We begin with a nanobody modelled against a DUF1064 domain-containing protein. Its CDR2 loop runs alongside a target strand, while CDR3 rests aromatic side chains on the neighbouring surface.

Here is the target: MRANTLLALGRLKPGQMNKTETAYRDHLRALKAAGEVLDFRFEAITLKLAQDLRYTPDFFVLKPDGSIEFHEVKGSRAIFRDDAKAKCKMCAQLNQWATLIVVYPRRKKDGGGWEYETFEPSNLW

And here is the starting nanobody: DVQLVESGGGLVQPGGSLRLSCAASGRTSSIKATGWFRQAPGKAREFVVAISGDVQLNDAVSLEGRFTISRDNAKNTVYLQINSLRPEDTAVYYCASARNLNFFGLPPEDFYDYWGQGTLVTVSS

Numbering is sequential along each chain and follows no antibody convention. In CDR2, Val55 lies against target Ile45 and Leu47, and Leu57 against target Ala44 and Ile45. Binder Gln56 and Asn58 pair their backbones with target Thr46 and Ala44, respectively. In CDR3, Phe103 and Phe104 both meet target Phe60. All structures are computed, and every effect comes from comparing predicted interfaces, with nothing measured.

Our first variant is N58L+F104Y. Besides its backbone pairing, Asn58 hydrogen-bonds to target Thr46, while Phe104 lies against target Asp39, Phe60 and Leu62. The calculation strongly disfavors the pair, and no reliable binding pose emerges. Leucine cannot make a side-chain hydrogen bond, and tyrosine brings a hydroxyl to a largely hydrophobic patch, so either could be responsible.

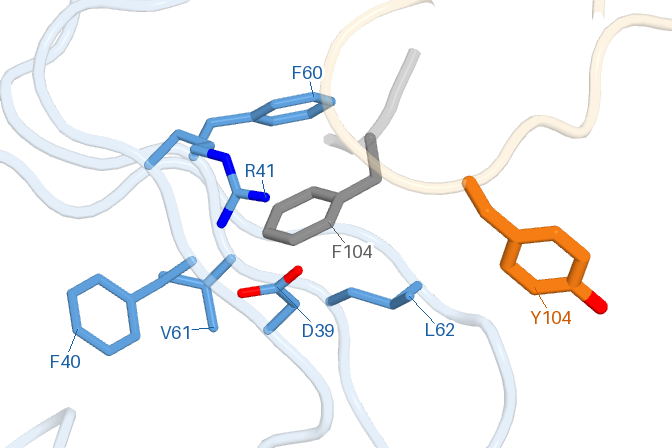
F104Y is overlaid on the parent pose near target Asp39, Phe60 and Leu62, with the old side chain gray, the new one orange and target residues blue. Only one of the repeated predictions is pictured each time, with dashes for its possible hydrogen bonds; some don't hold up in repeat predictions, and the text doesn't count them.

Now take F103V+F104L. Phe103 contacts target Ile45, Phe60 and Trp97, and Phe104 covers the adjoining patch. The predicted effect is large and negative, with no dependable placement of the nanobody. Both replacements are hydrophobic, which suggests that this surface also calls for the size or flatness of a ring in at least one position.

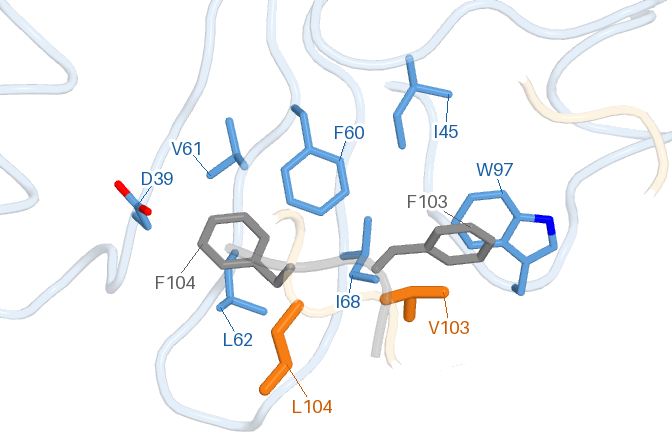
F103V+F104L is shown with target Ile45, Phe60, Leu62 and Trp97.

In D54L+L57G+F104Y, the old Asp54 only grazes target Thr46, Leu47 and Lys48, Leu57 covers target Ala44 and Ile45, and Phe104 sits by target Phe60. This variant is heavily disfavored, and its pose is uncertain. Glycine removes a hydrophobic contact and may loosen the paired backbone, although we cannot separate that from the other substitutions.

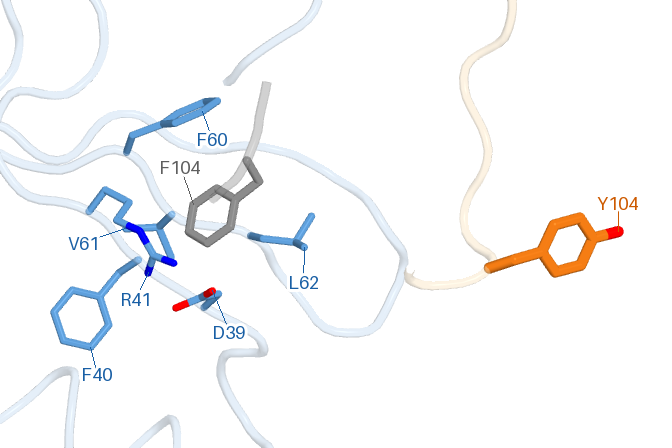
F104Y is superimposed on the parent pose beside target Asp39, Arg41 and Phe60.

D54S+F104Y changes the same lightly engaged aspartate and the same ring against target Asp39, Phe60 and Leu62. The predicted effect is strongly negative, again without a trustworthy pose. Binder Leu57 and Asn58 are intact here, so suspicion falls more on the tyrosine, but losing Asp54 may matter too.

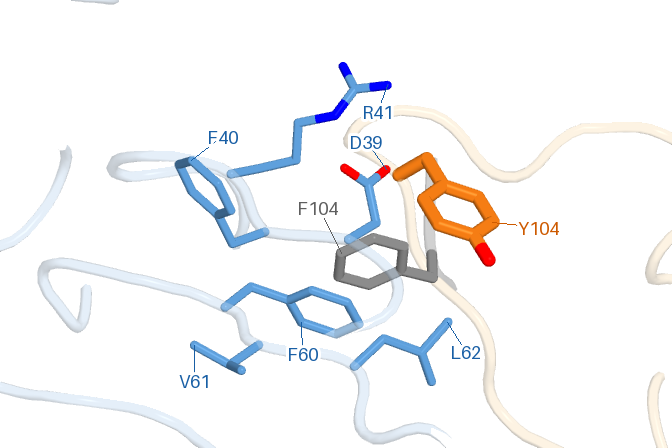
F104Y appears among target Asp39, Phe60, Val61 and Leu62.

Consider D54L+F103L+L106F. Asp54 brushes the target strand, Leu106 brushes target Arg41, and Phe103 rests on target Ile45, Phe60 and Trp97. The calculation disfavors this by a wide margin and settles on no clear arrangement. As with valine earlier, a smaller residue at 103 may cover the target's aromatic residues poorly, though neither was tried alone.

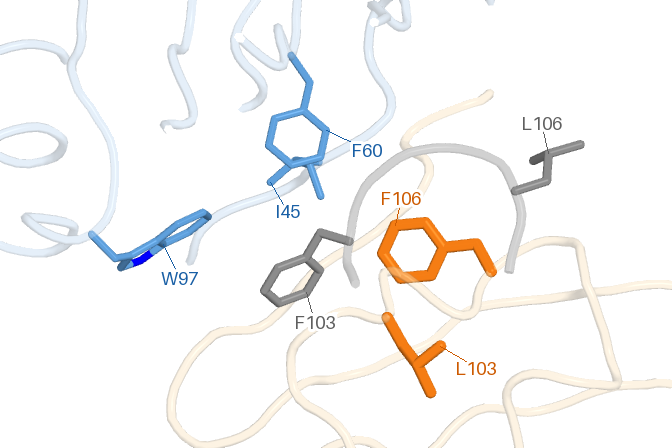
F103L+L106F is laid onto the parent pose with target Ile45, Phe60 and Trp97.

N58I+G105T replaces the asparagine bonded to target Ala44 and Thr46, along with a glycine that just reaches target Arg41. The predicted effect is sharply negative, and the pose is too doubtful to read. Both variants with a hydrophobic residue at 58 have fared badly, consistent with a need for a polar side chain there. Threonine might also restrict the shape of CDR3.

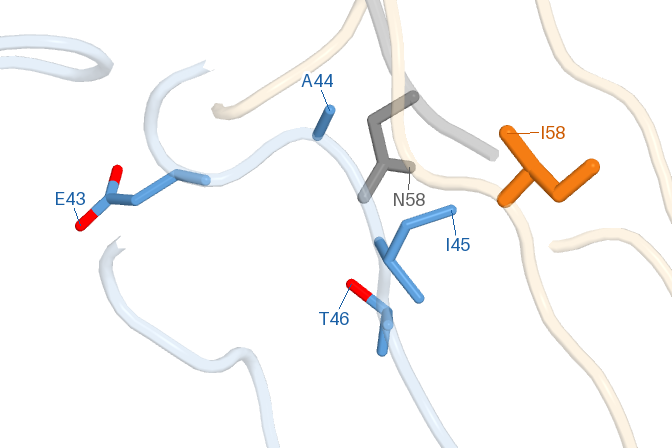
N58I is placed on the parent pose alongside target Glu43, Ala44, Ile45 and Thr46.

Next comes F103W+P108N. Phe103 touches target Ile45, Phe60 and Trp97, whereas Pro108 has no persistent partner on the target. This variant is strongly favored by the calculation and becomes the parent sequence. Trp103 meets the same target residues, and Asn108 stays out of regular contact. Elsewhere, binder Gln56 gives up its packing against target Thr46 and its hydrogen bond to target Arg54. The larger indole plausibly covers the hydrophobic patch more fully, but removing the proline may also let the loop settle differently.

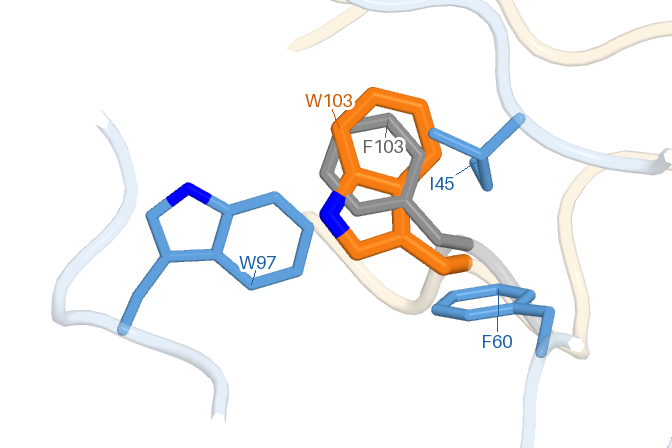
F103W is shown against target Ile45, Phe60 and Trp97.

From this parent we have D54P+V55L. Asp54 now lies against target Lys48 and shares a backbone hydrogen bond with it, while Val55 nestles among target Ile45, Leu47 and Trp97. The predicted effect is large and negative, leaving no credible pose. Proline lacks an amide hydrogen and constrains the backbone, which could disrupt strand pairing, and leucine may be too long for the valine's site.

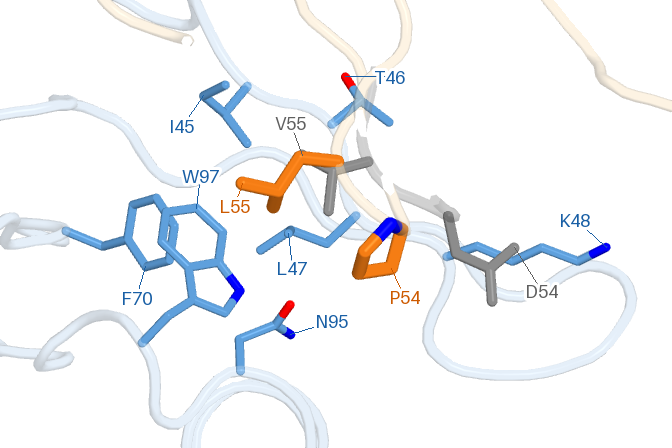
D54P+V55L is overlaid on the parent pose near target Ile45, Leu47, Lys48 and Trp97.

Turn to F104M+P107S. In the current parent, Phe104 reaches across target Asp39, Phe40, Arg41, Phe60, Val61, Leu62 and Ile68, and Pro107 skims target Arg41. The calculation disfavors the variant. Met104 retains target Asp39, Arg41 and Phe60, with a backbone hydrogen bond to Arg41, but loses the rest. Ser107 remains marginal, and binder Gln56 recovers its earlier contacts. A flexible methionine probably fills this broad site less completely than a ring does.

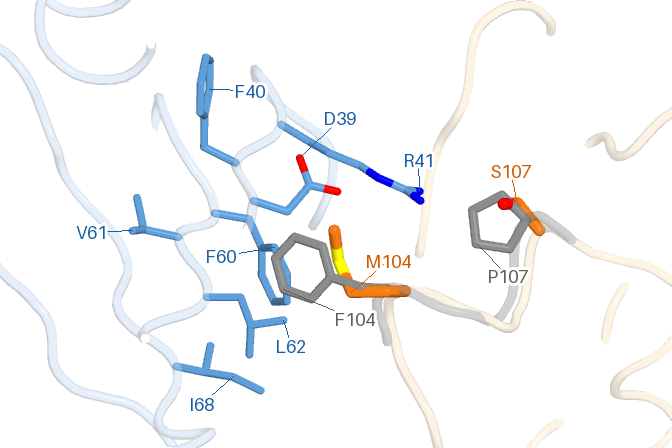
F104M+P107S is seen with target Asp39, Arg41, Phe60, Leu62 and Ile68.

D54A+F104L alters the aspartate against target Lys48 and that same wide-reaching phenylalanine. Here the predicted effect is strongly negative. Ala54 keeps the backbone bond but no longer packs against the lysine, and Leu104 makes only glancing contact with target Asp39, Arg41, Phe60 and Leu62. Lost packing at both sites is the likely cost.

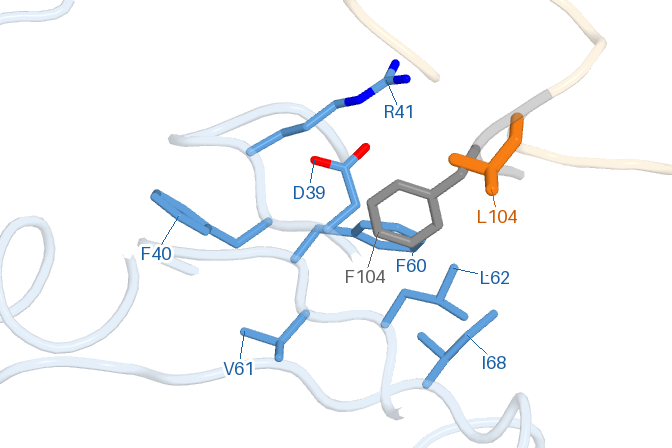
F104L is drawn beside target Asp39, Arg41, Phe60 and Leu62.

With L57V+F111Y, we change the leucine on target Ala44 and Ile45 and a phenylalanine without stable target contact. The calculation favors this variant, and it is carried forward as the parent sequence. Val57 keeps only target Ile45, Tyr111 finds no lasting partner, and binder Trp103 loses its contact with target Ile45. These contacts do not explain the gain. One possibility is that valine's preference for extended backbones steadies the CDR2 strand.

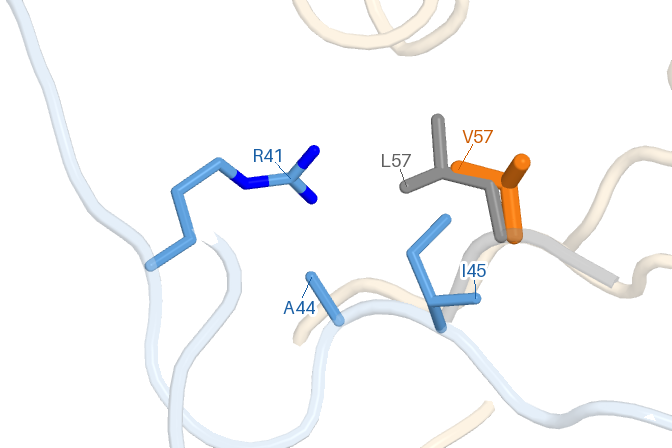
L57V is shown next to target Arg41, Ala44 and Ile45.

In F104G+P107V, the old Phe104 spans target Asp39, Arg41, Phe60, Val61, Leu62 and Ile68, and Pro107 now leans on target Arg41. The result is heavily disfavored, with no convincing pose. Removing the entire side chain at 104 presumably leaves its site empty, and both substitutions could make the loop more flexible.

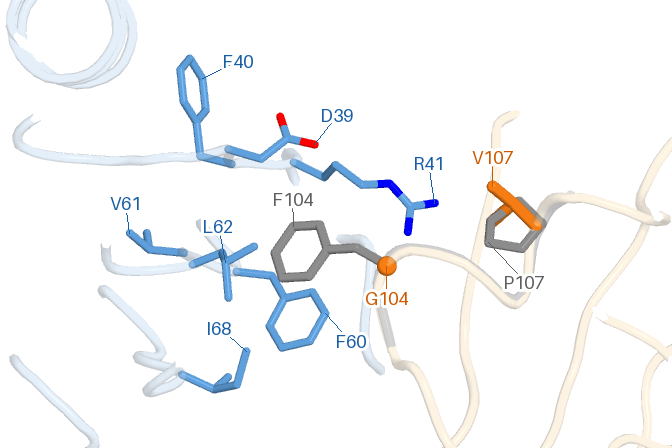
F104G+P107V is superimposed on the parent pose with target Arg41, Phe60, Leu62 and Ile68.

Now look at D54N+D59E+F104Y. Asp54 pairs with target Lys48, Asp59 has no regular target contact, and Phe104 occupies the site around target Phe60. The predicted effect is large and negative. Asn54 hydrogen-bonds to the backbone of target Lys48 but loses the packing, and Glu59 remains unengaged. Tyr104 hydrogen-bonds to target Asp39 and has a backbone bond to target Arg41, yet lets go of target Val61 and Ile68, the latter now meeting binder Trp103. Added hydrogen bonds thus need not improve a design. The hydroxyl may displace the ring or be costly to strip of water. That would fit every Tyr104 variant, although each carries other substitutions.

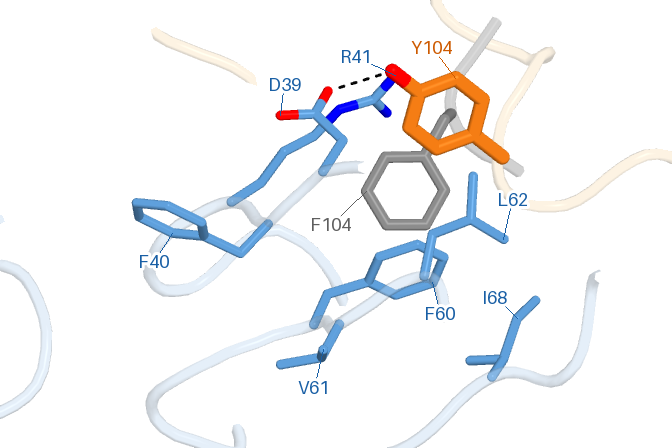
F104Y is displayed with target Asp39, Arg41, Phe60, Val61 and Ile68.

D59N+G105L+D110E changes residues that have no sustained contact with the target in this parent. The predicted effect is positive, and the variant becomes the parent sequence. None of the new residues gains a steady partner, so the contacts offer no explanation. Loop shape or the removal of a negative charge might contribute, but no single substitution can take the credit.

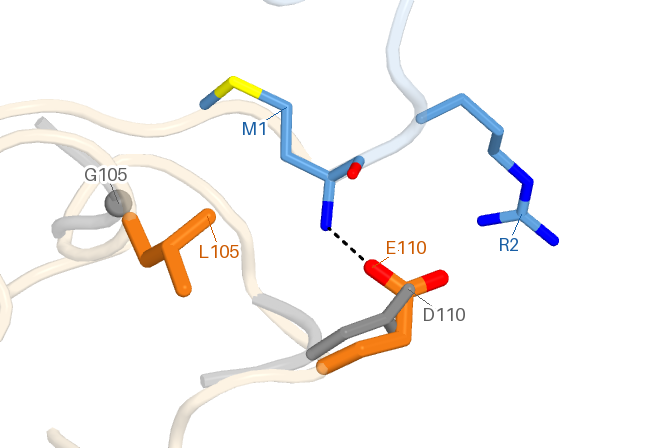
G105L+D110E is shown with target Met1 and Arg2, with the previous binder laid onto the new pose.

Then there is V55F+N108P. Val55 sits among target Ile45, Leu47 and Trp97, while Asn108, which has no consistent target contact, reverts to proline. The calculation strongly disfavors the pair and cannot place the nanobody reliably. Together with the Leu55 variant, this suggests little room for anything larger than valine, though the returning proline could also undo a useful loop shape.

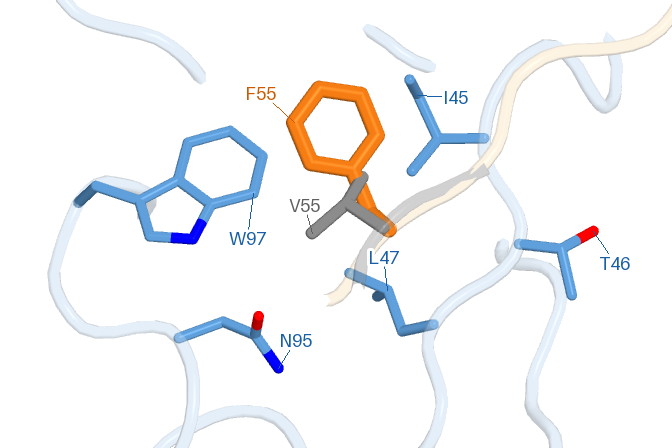
V55F is set on the parent pose among target Ile45, Leu47, Asn95 and Trp97.

The best design overall therefore carries L57V+D59N+F103W+G105L+P108N+D110E+F111Y. The calculation strongly favors it over the start, and its interface is predicted with confidence.

Here is its sequence: DVQLVESGGGLVQPGGSLRLSCAASGRTSSIKATGWFRQAPGKAREFVVAISGDVQVNNAVSLEGRFTISRDNAKNTVYLQINSLRPEDTAVYYCASARNLNWFLLPNEEYYDYWGQGTLVTVSS

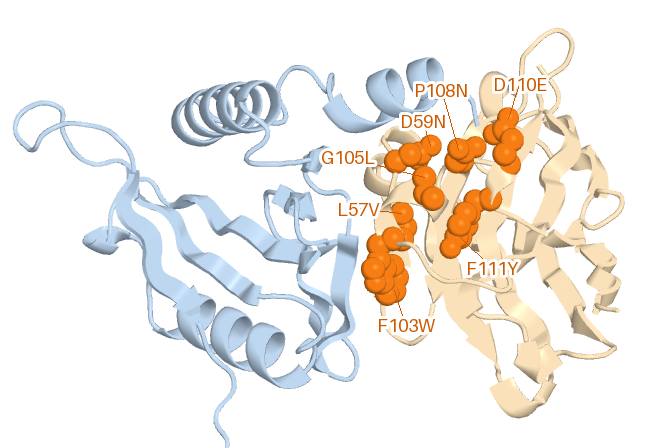
The final complex has the target in pale blue and the binder in pale orange, with side chains that differ from the start as orange spheres.

So what does this target want from a binder? The predictions favor a CDR2 that pairs along its strand, with binder Asp54, Gln56 and Asn58 making backbone hydrogen bonds to target Lys48, Thr46 and Ala44. Between them, compact valines at 55 and 57 suit the surface around target Ile45. A polar asparagine suits 58, where it also bonds to target Thr46 and the backbone of target Glu43. In CDR3, the predictions favor tryptophan at 103, against target Phe60 and Trp97, and phenylalanine at 104, stretching from target Asp39 and Arg41 to Leu62 and Ile68.

Because substitutions always came in groups, the warnings are inferences. The predictions disfavor variants that replace Asp54, enlarge Val55, put glycine at 57, make 58 hydrophobic, shrink either aromatic residue at 103 and 104, or add a hydroxyl to Phe104.